Scientist: The target is the flavin reductase (DIM6/NTAB) family NADH-FMN oxidoreductase RutF, from Actinomycetes.

Target sequence: MREFMSGFPTGVTVVTTTGRDGEPHGLTCTSMTSVALDPPTLLVCLRQNSRGTLSALLDRGAFAVNLLHDGAANTARLMARTAVDRFSGLRWNPSPLLRVPWLEDDTHATAECHVSGTVARGDHTVVFGEVAGTAKREGAPLLYGYRQFSSWRGAERFSAEPRN

Starting binder: GEIEVEIEIDLNDGRRVVIDVIVTDEESEPEIIFYDPNGNEKPYQIDLDDEDDDDWVVVLIRRDPDNGSLRVTIYIYIKDNGEYRYYVYEL

This is the structural model for those sequences.
């Protein structure tokens, strides 16, 4: 399973929410995908043993998806691991509508979502999110494949086709 | 500018752990050398899919928004007598 999936490269996200006392929670997630456009819906798959992130997310009923830029591999590594306080070196602000954490220095795009449904499957829970808002920032996406991080460094050159 | 930091941690079980962090610039991966109590290099890997790592080190490199200098934050998570200890160092 892991070997098969390693050949399917993805972007990298950090899924964030707040706990009951307003403390930030977050978890690195590569299992994010678009589900529908109307209403705008995505999903993320979160491990059941998620350092409190899943339970905080479900209690809050809202979460953010932080699309990491190609300079943020170490943020992805940090947020993938069990630790009690991982936000001390990160700058974040509450999102405009739902007040969930948006990472400020690490992202090329962010979304804020209402939880709109869940499905438990083995050691993971699929969380459906209805997108309430998005923001775009500077940067190219961080990529993950073959158990390695990579960058989209050539994309700007290829996407800058002449359109005269 | 290369920055080298040696971090020495005395654990409650009597071990001393040494971690060297070498930062050459903000675009290069930091070099992290983790030594076990016998002075041997410990294999160090972080995989997004592996949640069973016993010990880990992560280095964040940021530009300070006020003065533009590099700010280096080192996160360390180490197993000590069956309990994990967590350290954060800012440079």
């Amino acid at each position: 399973m892991r070997e098969f999936m390693s050949g399917f490269p993805t972007g990298v996200t950090v899924v964030t929410t707040t706990g009951r006392d307003g403390e930030p929670h977050g978890l690195t997630c590569t299992s994010m995908t678009s589900v529908a456009l109307d209403p705008p819906t995505l999903l993320v798959c979160l491990r059941q043993n998620s350092r409190g992130t899943l339970s905080a997310l479900l209690d809050r009923g809202a979460f953010a998806v932080n699309l990491l830029h190609d300079g943020a591999a170490n943020t992805a590594r940090l947020m993938a691991r069990t630790a009690v306080d991982r936000f001390s070196g990160l700058r974040w602000n509450p999102s405009p509508l739902l007040r969930v954490p948006w990472l400020e220095d690490d992202t090329h795009a962010t979304a804020e979502c209402h939880v709109s449904g869940t499905v438990a499957r083995g050691d993971h829970t699929v969380v459906f999110g209805e997108v309430a808002g998005t923001a775009k920032r500077e940067g190219a996406p961080l990529l993950y494949g073959y158990r390695q991080f990579s960058s989209w460094r050539g994309a700007e050159r290829f996407s800058a086709e002449p359109r005269n | 500018g290369e920055i080298e930091v040696e971090i020495e941690i005395d654990l409650n079980d009597g071990r001393r752990v040494v971690i060297d962090v070498i930062v050459t610039d903000e675009e290069s991966e930091p070099e992290i050398i983790f030594y076990d109590p016998n002075g041997n290099e410990k294999p160090y890997q972080i995989d997004l899919d592996d949640e069973d790592d016993d010990d880990w080190v992560v280095v964040l490199i940021r530009r300070d928004p006020d003065n533009g200098s590099l700010r280096v934050t080192i996160y360390i998570y180490i197993k000590d007598n069956g309990e994990y200890r967590y350290y954060v160092y800012e440079l």

All structures and effects of mutations here are inferred from computer predictions, not measured.

Binder strand residue Y75 rests on target L78 and hydrogen-bonds to S88 and the G89 backbone. Does Y75H improve, impair or maintain binding?

Colleague: It likely improves binding, so H75 carries forward. Histidine touches target L78, R86 and S88 and hydrogen-bonds to the S88 backbone. The smaller ring may let the strands settle closer, since binder L60 and T73 also gain contacts.

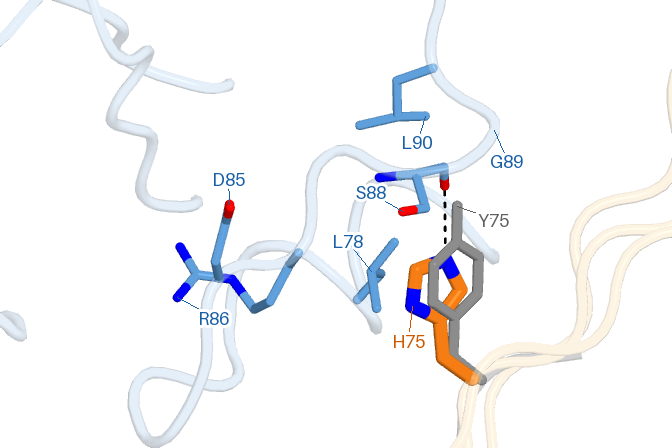
Y75H near target L78, R86, S88 and G89, with the old side chain gray, the new one orange and target residues blue. Dashes in these pictures mark polar contacts in a single prediction; the text goes by what most predictions agree on, which may be fewer bonds.

Scientist: Next is D49E/R62M/Y86L/E90D. Binder D49 bonds to target Y144 and R147, R62 to T75 and D106, and Y86 to the D85 backbone, while E90 grazes G89. Is binding better or worse?

Colleague: Much worse, most likely, with no reliable pose. Methionine cannot make the salt bridge to target D106, a possible cause, but four mutations changed together.

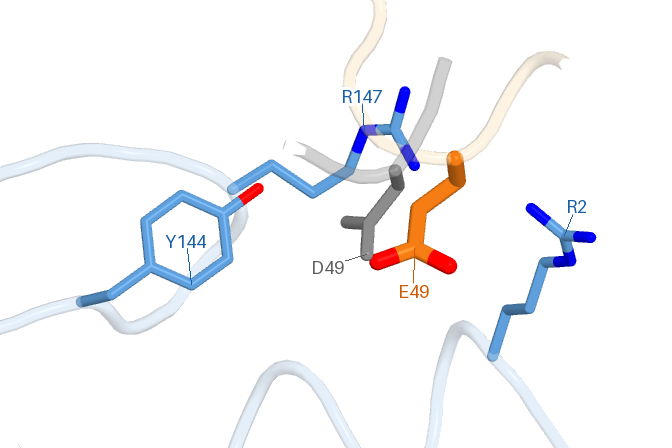
D49E overlaid on the earlier pose, near target Y144 and R147.

Scientist: Binder loop residue L48 sits against target T28, A76, Y144 and F149. Does L48I strengthen the hold?

Colleague: No, predicted binding stays roughly where it was, so leucine remains. Isoleucine trades target T28 and a backbone bond to Y144 for R77 and A80. This largely hydrophobic pocket seems to accept either shape.

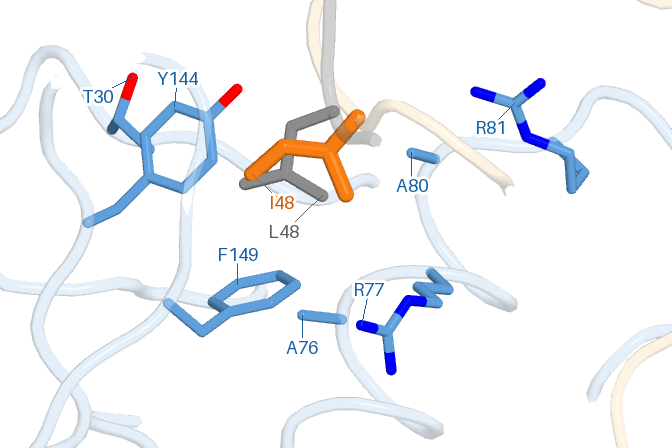
L48I among target A76, R77, A80, Y144 and F149.

Scientist: In that loop, D50 has a backbone hydrogen bond to target R81, and E51 a salt bridge to target R47. Is D50E/E51N likely to reinforce the interaction?

Colleague: No, it is likely undermined. E50 makes no lasting contact and N51 only brushes R81. Either lost bond could account for the decline.

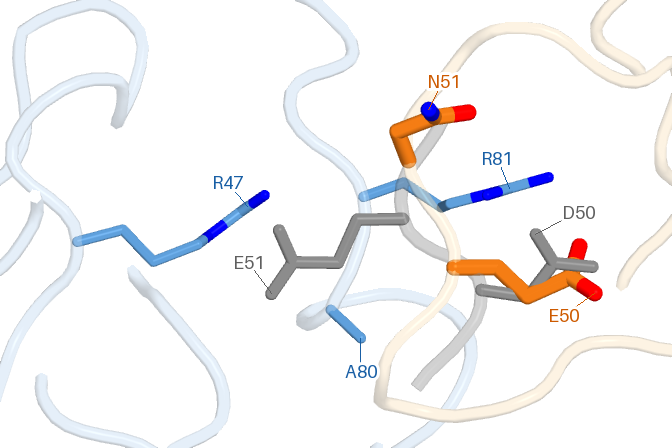
D50E/E51N near target R47, A80 and R81.

Scientist: Binder strand residue L60 contacts target N74, L78, G89 and L90, while E90 skims G89. How would you estimate L60P/E90Y?

Colleague: It likely impairs binding severely, and no dependable pose emerges. Proline lacks a backbone NH and could disrupt the strand, though the tyrosine may contribute.

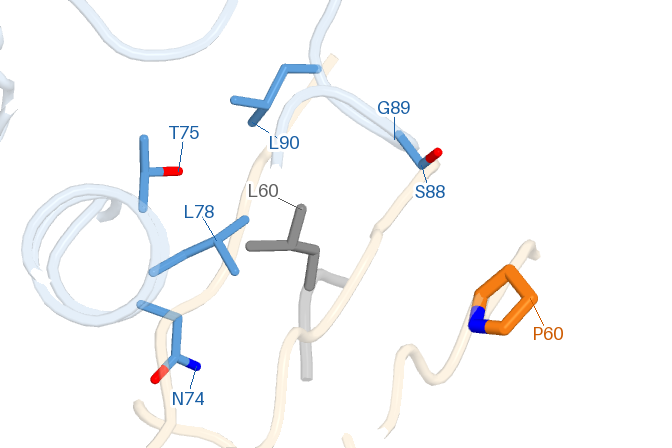
L60P overlaid on the earlier pose, near target N74, L78, G89 and L90.

Scientist: Binder H75 touches target L78, R86 and S88. Does binding get better or worse with H75A?

Colleague: Far worse, most likely: the binder has no convincing placement. A methyl group presumably cannot replace the ring's packing and hydrogen bonding.

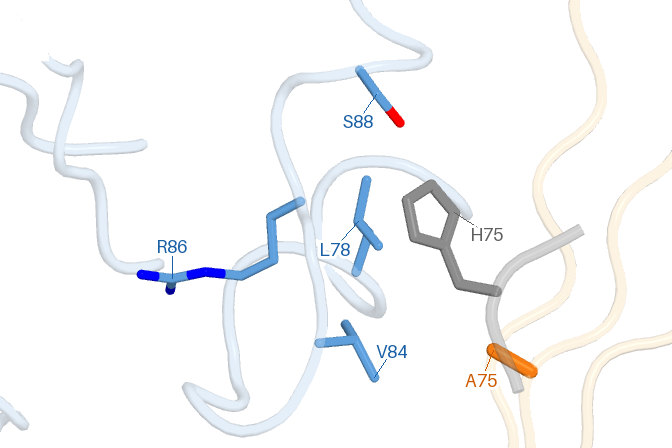
H75A near target L78, R86 and S88.

Scientist: Binder L48 fills the pocket by target Y144 and F149, and V88 hardly reaches target S88. Does L48S/V88Y strengthen the hold?

Colleague: No, predicted binding gets much weaker, with no trustworthy pose. Small, polar serine probably leaves the pocket unfilled, but the added tyrosine could also interfere.

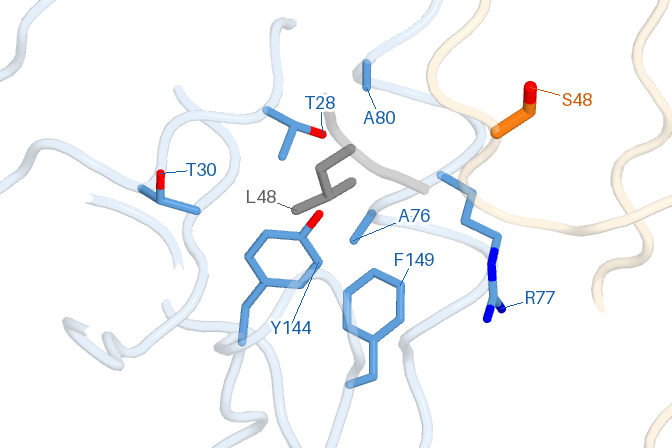
L48S overlaid on the earlier pose, near target T28, A76, Y144 and F149.

Scientist: Consider D10E/L48I/D49E/Y77F. Binder D10 has no stable contact, L48 occupies the pocket, D49 bonds to target Y144 and R147, and Y77 lies on target A83 and V84. Is the interaction likely to be reinforced?

Colleague: Yes, likely reinforced, and all four join the best design so far. I48 covers the pocket plus target R77 and A80, while E49 leans on Y144 and keeps the R147 salt bridge. Binder F77 just grazes A83, and E10 stays uninvolved. Binder E29 also pairs with target R77. Fuller packing may help, but L48I alone was neutral, and no single mutation can take the credit.

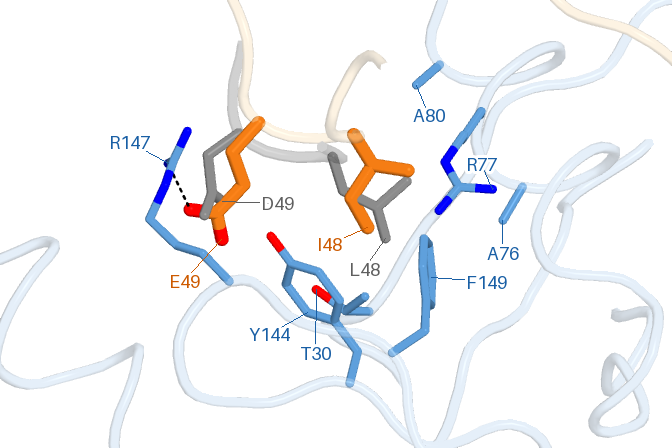
L48I/D49E near target A76, R77, A80, Y144, R147 and F149.

Scientist: Binder loop residue I46 touches target R77 and R81, with a backbone bond to R77, and I48 sits in the pocket. What is your estimate for I46F/I48L?

Colleague: It likely impairs binding. F46 touches both arginines but loses the backbone bond, and L48 gives up target A76, R77 and A80. The loop seems to grip the target's helix less well.

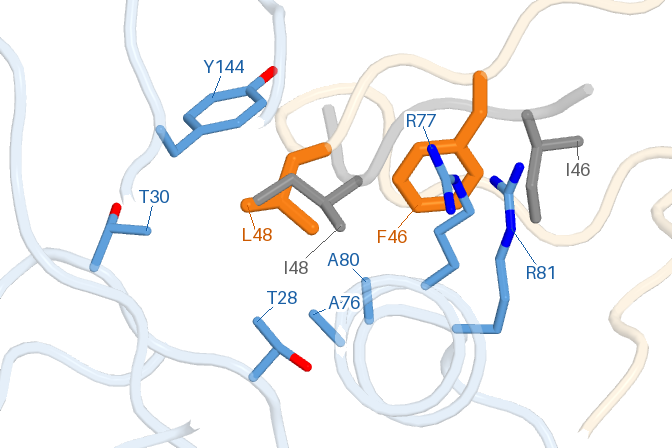
I46F/I48L near target A76, R77, A80, R81 and Y144.

Scientist: Binder I48 spans target T28, A76, R77, A80, Y144 and F149. Is binding better or worse with I48T?

Colleague: Much worse, most likely. Threonine holds no consistent contact, and neighboring I46 and D47 lose interactions too. It branches like isoleucine but is smaller and polar, suggesting that the pocket needs hydrophobic bulk.

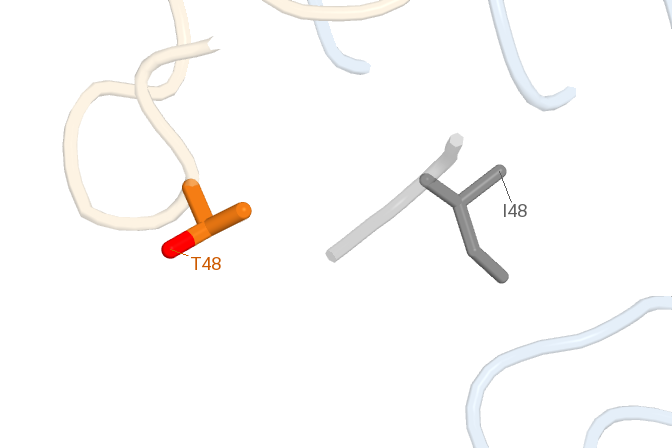
I48T, with the old binder overlaid on the new pose and no target residue near enough to draw.

Scientist: Does I46F alone, replacing the isoleucine against target R77 and R81, strengthen the hold?

Colleague: No, predicted binding gets far weaker. The ring reaches target A80 and F149, the backbone bond disappears, and binder I48 loses A76 and R77. Phenylalanine may crowd its neighbor, which leucine at 48 apparently tolerates somewhat better.

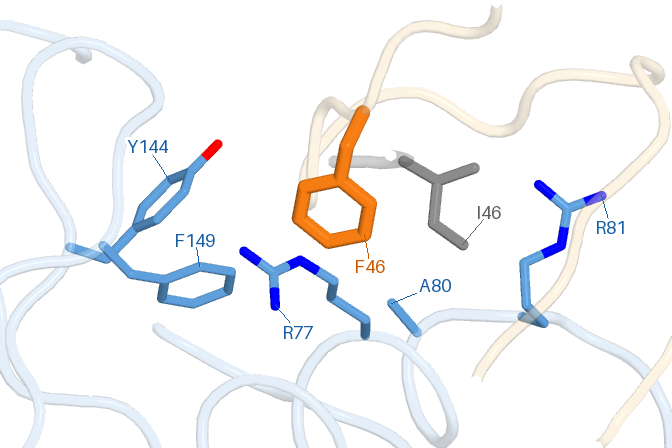
I46F near target R77, A80, R81 and F149.

Scientist: Binder strand residue R62 hydrogen-bonds to target T75 and forms a salt bridge with D106. Is R62A likely to reinforce the interaction?

Colleague: No, it is likely badly undermined, leaving no credible pose. Alanine can make neither bond. Together with the earlier design containing R62M, this suggests that the long, positive side chain is an anchor.

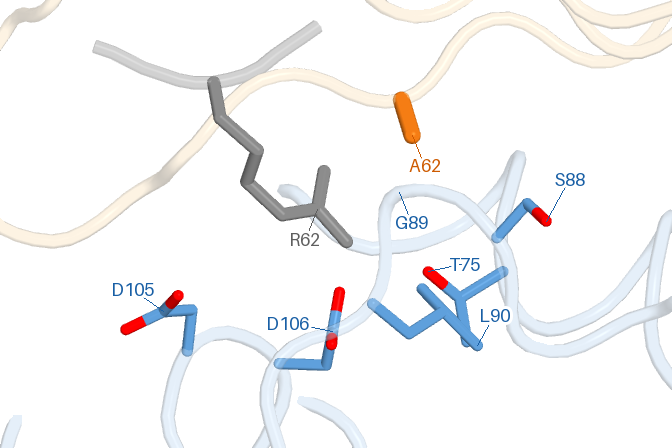
R62A overlaid on the earlier pose, near target T75, D105 and D106.

Scientist: Binder D50 meets target R81 through a backbone hydrogen bond. Does D50Q improve, impair or maintain binding?

Colleague: It likely impairs it greatly, and the pose becomes uncertain. A backbone contact doesn't explain that. Since the design with D50E also declined, the short aspartate may help shape the loop.

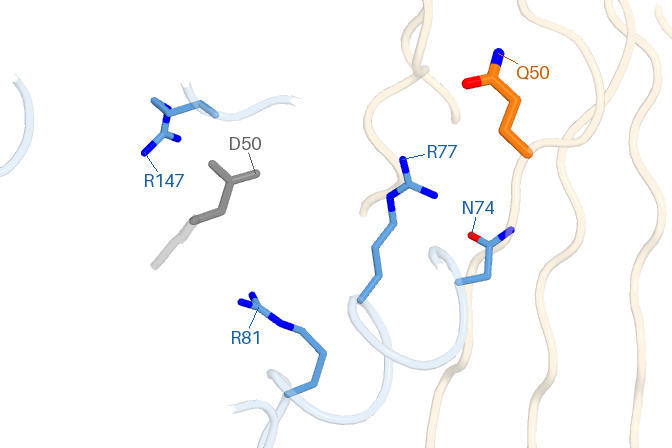
D50Q overlaid on the earlier pose, near target R77, R81 and R147.

Scientist: Binder H75 lies against target L78 and R86 and bonds to the S88 backbone. Better or worse with H75W?

Colleague: Far worse, most likely. Tryptophan touches target L78, D85 and R86 but loses S88, and the binder shifts. With alanine seemingly too small and tryptophan too large, a single polar ring appears to fit best.

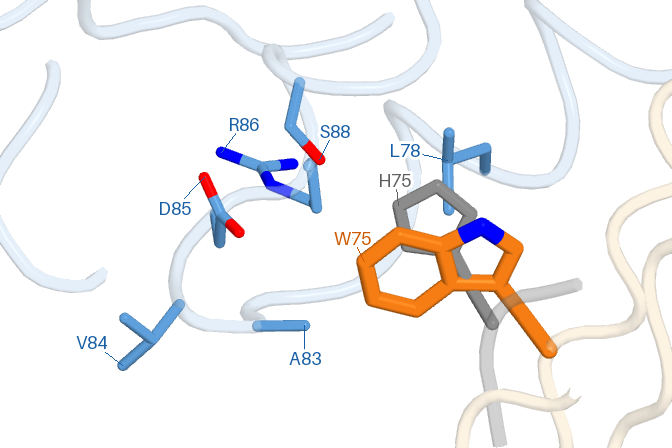
H75W near target L78, D85, R86 and S88.

Scientist: Binder strand residues F34 and Y84 have no persistent target contact. Does F34L/Y84E strengthen the hold?

Colleague: Yes, predicted binding strengthens, and both are kept. L34 still makes no steady contact, but E84 rests on target A83 and V84 and hydrogen-bonds to the V84 backbone. Binder R62 adds a bond to the G89 backbone. The new foothold is a plausible cause, though F34L could act indirectly.

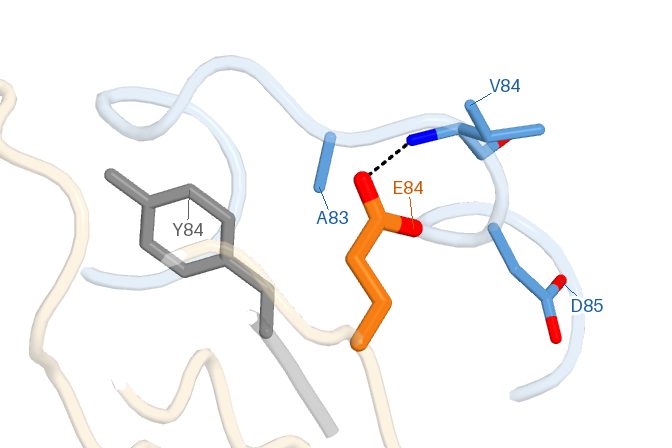
Y84E, with the old binder overlaid on the new pose, near target A83, V84 and D85.

Scientist: On the binder's sheet, W56 covers target L78, R81 and A83, and Y86 touches S88. Is W56L/Y86L likely to reinforce the interaction?

Colleague: No, it is likely heavily undermined. L56 retains only R81, L86 meets A83, and the binder moves. Leucines probably cannot cover the same surface as the rings, though their effects can't be separated.

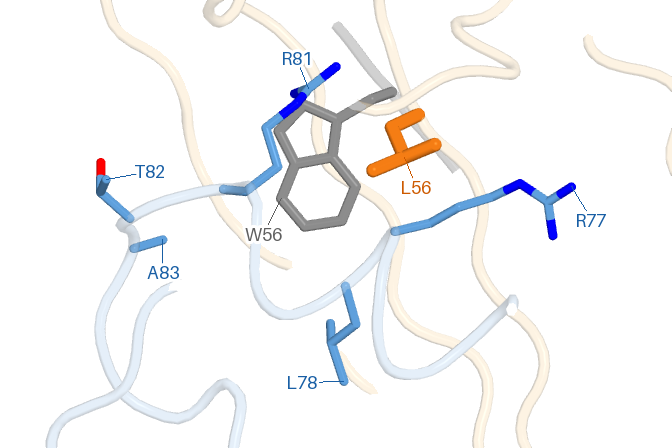
W56L near target L78, R81 and A83.

Scientist: Which design is best overall?

Colleague: The one carrying D10E/F34L/L48I/D49E/Y75H/Y77F/Y84E, predicted to bind far better than the start, with a confident interface.

Final binder: GEIEVEIEIELNDGRRVVIDVIVTDEESEPEIILYDPNGNEKPYQIDIEDEDDDDWVVVLIRRDPDNGSLRVTIHIFIKDNGEERYYVYEL

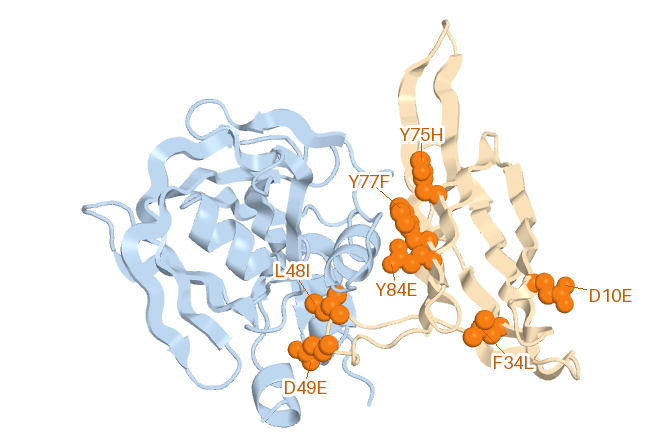
The final complex, with the target pale blue, the binder pale orange and side chains that differ from the start as orange spheres.

Scientist: What does this target want from a binder?

Colleague: In the binder's loop, the predictions favor isoleucine at 46 and isoleucine or leucine at 48, filling the pocket between the target's helix and Y144 and F149. Around them they favor acidic residues: D47 and E49 facing target R147, D52 facing R81, and aspartate retained at 50.

On the binder's sheet, they favor R62 reaching target D106 and histidine at 75 beside the target's S88 and G89. The best design also lays W56, V58 and L60 along the helix and bonds E84 to the target's V84 backbone, though none of these was changed alone.

The predictions argue against phenylalanine at 46, small polar residues at 48, longer side chains at 50, losing the arginine at 62, and alanine or tryptophan at 75. On evidence from combined mutations only, they also disfavor proline at 60 and leucines at 56 and 86.